The binder covers a patch of a gammaproteobacterial type 11 methyltransferase made of a helix, a strand and nearby loops, where acidic and hydrophobic side chains lie close together.

Target sequence: MMNISFSEPERLKAIFDSENREEWQKTSHIIRSLALKENEIIADIGAGTGYFSEIFSHTIKEGKIYSIDCEPNMVAYMRNRFSSEAFNNIKVILSQPDDPSIPPRVDTVFIANTYRFIQNRDAFLNKMREQTSRKTKFVIVDFRGSNARVSPQLAIDEVQRAGFEVVDFDVAGCPEHYILTFTLN

Starting binder, 66 residues: QSSEEVRKRLAGRLFPKLLQQMEDAVDEGKIKNEEDIDKFLENFSFLPKDALAELKKKVKEYLASQ

Backbone model:
């Protein structure tokens, strides 16, 4: 089983030598910024085919990953992908378009390359607030180019209007994306 | 709370982290001069003008100290 932990020098060398080294550097920066515990409970919102969910499954061996998507075809894909015992810490959930469908007691809500495509973001954020607690950390990773569908400014304004408190904004490791971290106040 | 008050509070919370990001960029050679500082600050256009000016001032001081 491939482990994303950077404690294995041979795997690190292979990753850094790959043709998509820049993509792995972005992914590694994102993962480090999350500071996930082995017993973390994380909701991967808009998980798609499960790229981040698989990475989380290797880090969160004693916790749980909720892989959540509103597209039935993505949910079907992920249920097949994560059907083996190796992924017994992953639970795939079909959600509704403007409802994150977060189970109780989630430590981190992770929203990558998804926020900009949500049609009614105010409703989504309101439901997210209702489904979580003051202990929950929220992280949006999304596109920040000049043509961004939702600019970083707009995302910050929207989460604050929904009653969240922004606690970090990071553009250092991702040239085309931002990492926005916020909590319930 | 007014939009101005919200933006001021946000600026106060984020300033140390944003400064650290820019100082790290100086250390990594990604910021070498004032033009690079201005370009990097475009990422923080959500901040009030006085916060941007103070951030620029501190990064210029840090760059000069290297």
């Amino acid at each position: 089983m491939m482990n994303i932990s950077f404690s294995e020098p041979e795997r690190l060398k292979a990753i850094f030598d790959s043709e998509n080294r820049e993509e792995w550097q972005k992914t590694s920066h994102i993962i480090r910024s999350l500071a996930l515990k082995e017993n973390e409970i994380i909701a991967d919102i808009g998980a798609g085919t499960g790229y981040f969910s698989e990475i989380f499954s290797h880090t969160i061996k004693e916790g749980k990953i909720y892989s959540i998507d509103c597209e039935p075809n993505m949910v079907a894909y992920m249920r097949n992908r994560f059907s083996s015992e190796a992924f017994n810490n992953i639970k795939v959930i079909l959600s509704q378009p403007d409802d994150p469908s977060i189970p109780p007691r989630v430590d981190t809500v992770f929203i990558a390359n998804t926020y900009r495509f949500i049609q009614n973001r105010d409703a989504f954020l309101n439901k997210m607030r209702e489904q979580t607690s003051r202990k929950t950390k929220f992280v949006i990773v999304d596109f920040r180019g000049s043509n961004a569908r939702v600019s970083p400014q707009l995302a910050i304004d929207e989460v604050q209007r929904a009653g969240f408190e922004v606690v970090d904004f990071d553009v250092a490791g991702c040239p085309e994306h931002y990492i926005l971290t916020f909590t319930l106040n | 709370q007014s939009s101005e008050e919200v933006r001021k509070r946000l600026a106060g919370r984020l300033f140390p982290k944003l400064l650290q990001q820019m100082e790290d960029a100086v250390d990594e050679g990604k910021i070498k001069n004032e033009e690079d500082i201005d370009k990097f600050l475009e990422n923080f256009s959500f901040l009030p003008k006085d916060a941007l000016a103070e951030l620029k001032k501190k990064v210029k001081e840090y760059l000069a100290s290297q």

All structures and binding changes here are computed, not measured in the lab. Each step edits the parent sequence, the best design so far. Residues numbered above 66 are the target's, and the rest are the binder's.

## Step 1: Positions 14, 18 and 45

L14→N, L18→I and S45→D come together. In the first helix, L14 lies against the target's V166, V167 and D168, and L18 against F169, while loop residue S45 grazes Q153. This binder is predicted to engage the target far less tightly than the parent sequence does. It finds no reliable placement. Lost hydrophobic packing may be responsible, but no edit can be singled out.

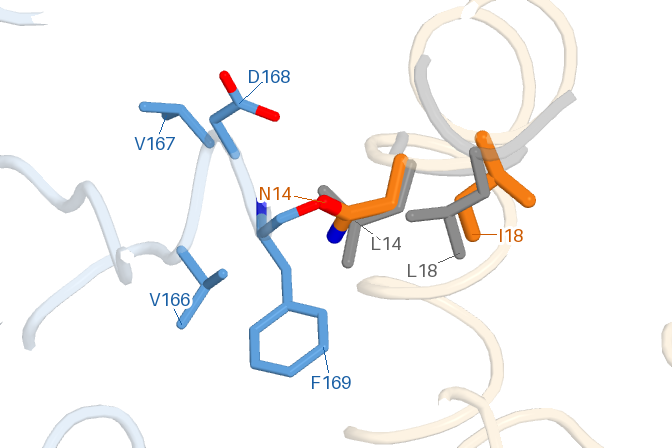
L14→N and L18→I, overlaid on the parent's pose near V166 to F169, with old side chains gray, new ones orange and target residues blue. The close-ups each come from a single predicted structure, whose polar contacts are dashed; the text counts only contacts that most of the models share.

## Step 2: Positions 13, 18 and 30

The edits are R13→W, L18→Y and K30→E. R13 forms a salt bridge with E165 and a hydrogen bond to V166's backbone, L18 meets F169, and loop residue K30 brushes A172. Modelled with the target, the variant is seemingly a much weaker binder. Its position is uncertain. Tryptophan cannot make the salt bridge, one possible cause among several.

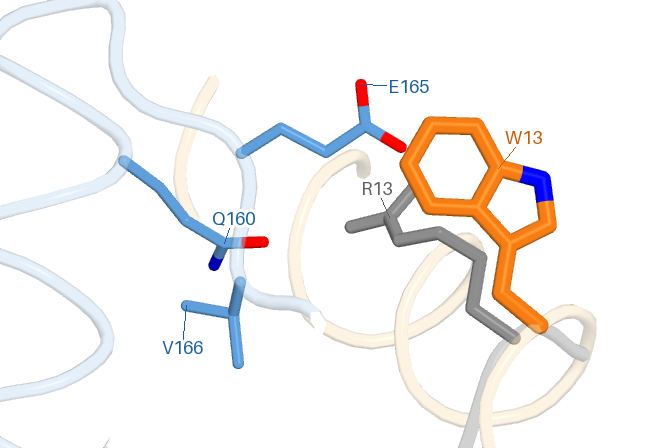
R13→W, overlaid on the parent's pose beside Q160, E165 and V166.

## Step 3: Positions 14, 21 and 46

This step combines L14→M, Q21→E and F46→E. L14 rests on the strand, Q21 hydrogen-bonds to the backbone of F169 and V171, and loop residue F46 covers Q153, I156 and F169. Together they are predicted to weaken the interaction greatly. No dependable complex emerges, perhaps because two new negative charges face an already acidic surface.

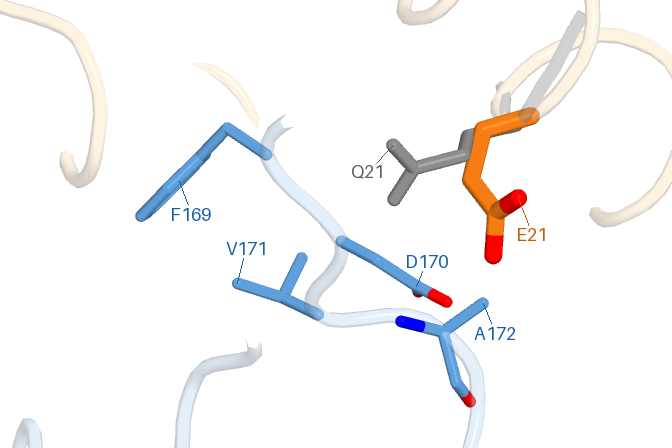
Q21→E, overlaid on the parent's pose beside F169 to A172.

## Step 4: Positions 17, 30 and 45

Next come K17→N, K30→L and S45→N. K17 leans on D168, while K30 and S45 only skim A172 and Q153. The mutant should bind about as avidly as the parent sequence, which stays in place. N17 lightly touches D168 and F169, L30 makes no lasting contact, and N45 still skims Q153. Q21 gains a hydrogen bond to A172's backbone. The three original side chains seem dispensable.

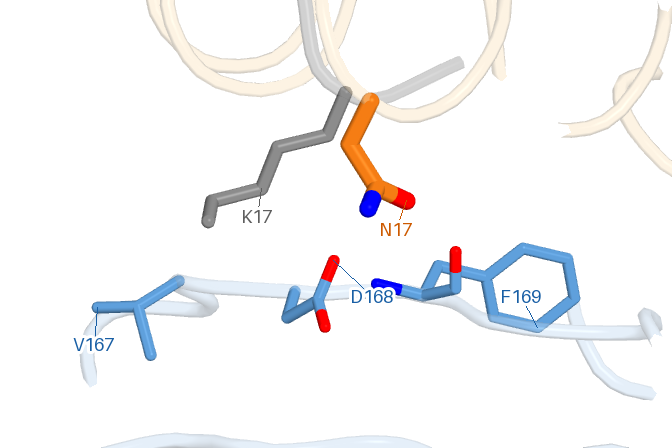
K17→N with V167, D168 and F169.

## Step 5: Position 13

R13→I replaces the arginine that pairs with E165 and bonds to V166's backbone. The binder is expected to stick far worse than the parent sequence. It has no trustworthy pose. Isoleucine offers neither a charge nor a side-chain hydrogen-bond donor, which suggests that arginine's polar contacts help anchor the helix.

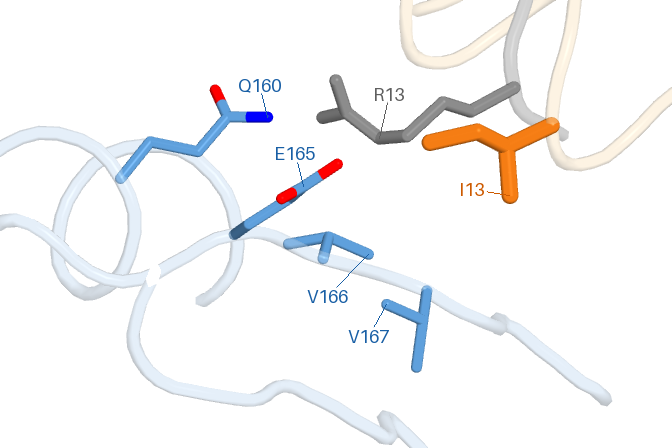
R13→I with Q160, E165, V166 and V167.

## Step 6: Position 10

L10→E changes a first-helix leucine that sits against V166. The edit seems to diminish predicted affinity sharply. The binder no longer docks convincingly, probably because burying a carboxylate against valine means shedding water with no compensating partner.

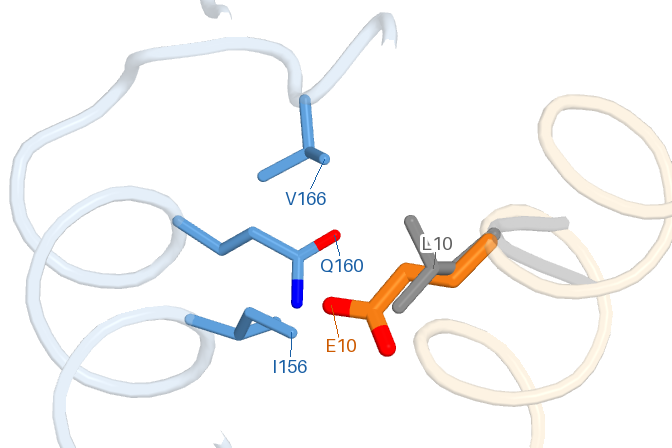
L10→E, overlaid on the parent's pose beside I156, Q160 and V166.

## Step 7: Position 44

F44→D alters the second helix, where the phenylalanine presses against F169 and V171. This binder is predicted to hold the target far less tightly than the parent sequence does. No clear arrangement is found. A short, charged aspartate presumably cannot replace the ring on this hydrophobic patch.

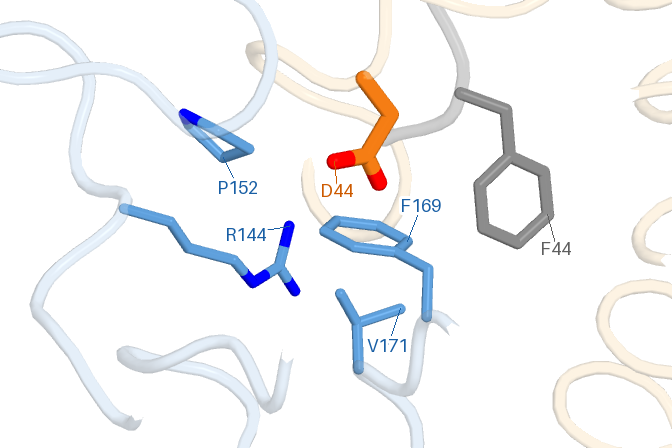
F44→D with R144, P152, F169 and V171.

## Step 8: Position 17

K17→R swaps the lysine lying against D168 for another basic residue. The modelled variant is seemingly a stronger binder, and it becomes the parent sequence. R17 forms salt bridges with both D168 and D170. Q21 adds a bond to A172's backbone, while L14 loses touch with V166. Arginine's broad guanidinium group probably spans the two aspartates as lysine does not.

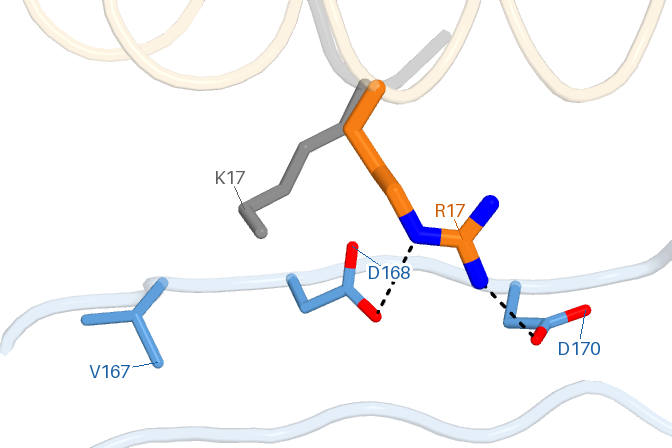
K17→R with V167, D168 and D170.

## Step 9: Position 17

R17→I replaces the arginine bridging D168 and D170. It is predicted to weaken the interaction severely. The binder's placement becomes unreliable. Since asparagine is tolerated here in step 4, lost charge may not be the whole cause. A branched hydrophobe probably suits these aspartates poorly.

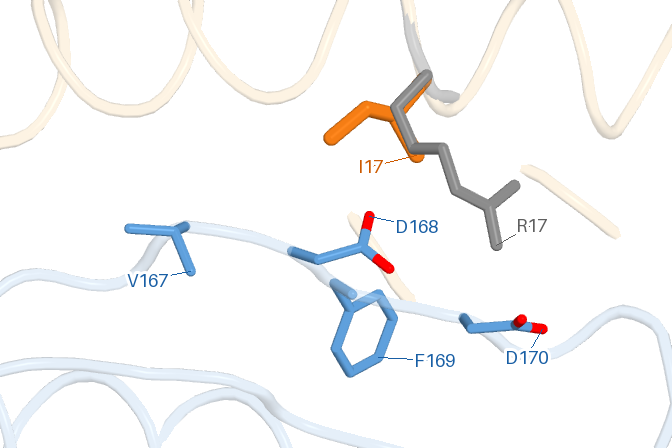
R17→I, overlaid on the parent's pose beside V167 to D170.

## Step 10: Position 21

Q21→L changes the glutamine that hydrogen-bonds to the backbone of F169, V171 and A172. The mutant should bind much less avidly than the parent sequence. It settles into no credible pose. Leucine is similar in size but lacks the amide, so those bonds probably matter.

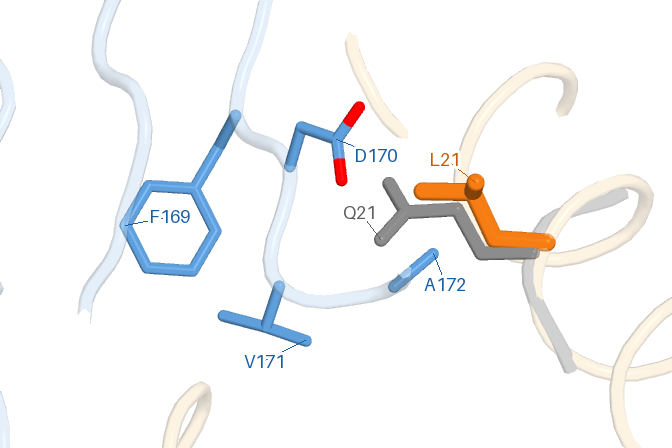
Q21→L, overlaid on the parent's pose beside F169 to A172.

## Step 11: Position 43

N43→L edits a second-helix asparagine that hydrogen-bonds to R144 and touches V171. The binder is expected to stick about as well as the parent sequence, which is kept. L43 nestles against R144 and V171, and its backbone bonds to Q153. These contacts may offset the lost hydrogen bond.

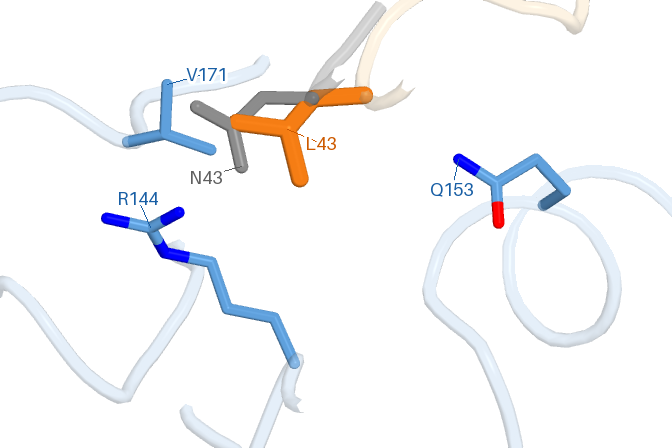
N43→L with R144, Q153 and V171.

## Step 12: Positions 6, 18 and 45

V6→Y, L18→F and S45→T arrive together. In the parent sequence, first-helix V6 only just reaches Q160, L18 meets F169, and S45 grazes Q153. The combination seems to enhance predicted affinity, and all three edits carry forward.

Y6 lies against I156, Q160 and E165 and hydrogen-bonds to E165 and V166's backbone. F18 and T45 keep their predecessors' contacts, while R13 loses its packing against E165 but keeps the salt bridge. Tyrosine's reach and hydroxyl offer a plausible explanation, though no variant isolates it.

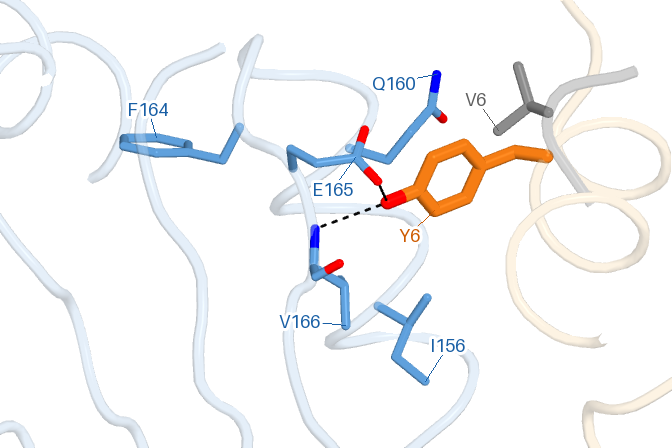
V6→Y with I156, Q160, F164, E165 and V166.

## Step 13: Positions 3, 13 and 21

The edits are S3→K, R13→P and Q21→N, all in the first helix. S3 touches D157, R13 holds E165 and V166, and Q21 bonds to the backbone of F169, V171 and A172. This binder is predicted to engage the target far less tightly than the parent sequence does.

K3 still touches D157 and N21 keeps the backbone bonds, but P13 makes no lasting contact. Y6 also loses E165, and F44 loses V171. Proline, which removes the salt bridge and tends to distort helices, is the likeliest cause, though it is not tested alone.

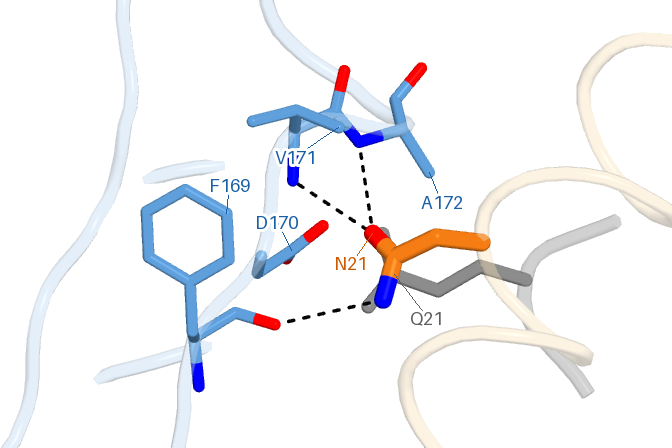
Q21→N with F169, D170, V171 and A172.

## Step 14: Position 21

Q21→F puts a ring in place of the amide that bonds to the backbone of F169, V171 and A172. In the modelled complex, the variant is seemingly a far weaker binder. F21 lies against F169, D170 and A172 but makes no hydrogen bonds. As with leucine, nonpolar bulk apparently cannot replace them.

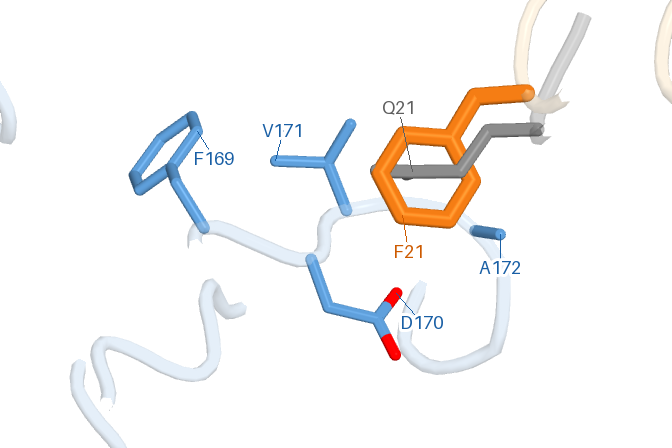
Q21→F with F169, D170, V171 and A172.

## Step 15: Positions 9, 43 and 46

This step combines R9→L, N43→H and F46→Y. First-helix R9 has no stable target contact, N43 bonds to R144, and F46 covers Q153, I156 and F169. The set is predicted to weaken the interaction greatly.

L9 stays clear of the target and H43 keeps the R144 bond, but Y46 loses F169. Elsewhere, R7 loses its salt bridge to D157, and F40 shifts from V171 to A172. The added hydroxyl may unsettle the hydrophobic cluster, but the contacts do not identify a single cause.

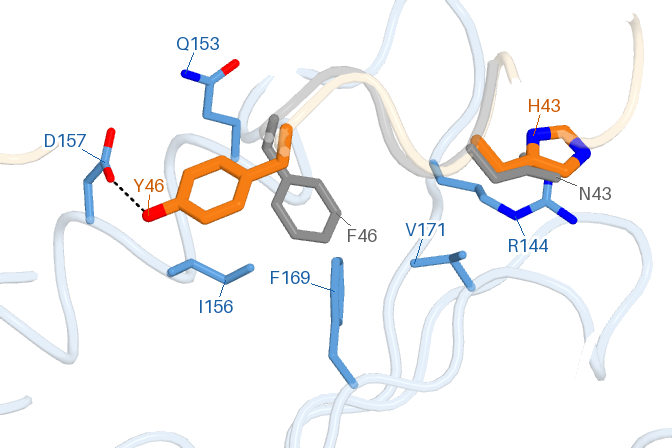
F46→Y and N43→H with R144, Q153, I156, D157, F169 and V171.

## What the target wants

The best design comes from step 12. It carries V6→Y, K17→R, L18→F and S45→T and is predicted to bind far better than the starting binder.

Final sequence: QSSEEYRKRLAGRLFPRFLQQMEDAVDEGKIKNEEDIDKFLENFTFLPKDALAELKKKVKEYLASQ

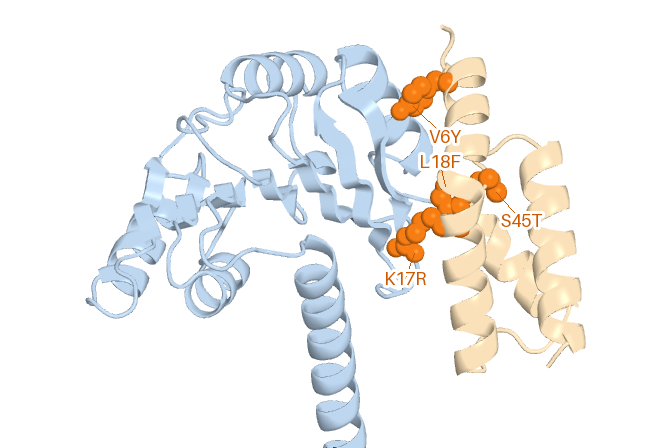
The whole final complex, with the target pale blue, the binder pale orange and side chains that differ from the start as orange spheres.

The predictions favor a helix that meets the target's strand and adjoining loop with polar side chains: arginine at 13 for E165, arginine at 17 for D168 and D170, and glutamine at 21 for the backbone of F169, V171 and A172. They also favor hydrophobic packing, with L10 against I156 and V166, and F44 against F169 and V171.

With less direct evidence, they support tyrosine at 6, leucine at 14, and phenylalanines at 18 and 46 around F169. Positions 30, 43 and 45 appear more forgiving. The edits to avoid put acids at 10 or 44, or exchange the polar contacts at 13, 17 or 21 for hydrophobic side chains.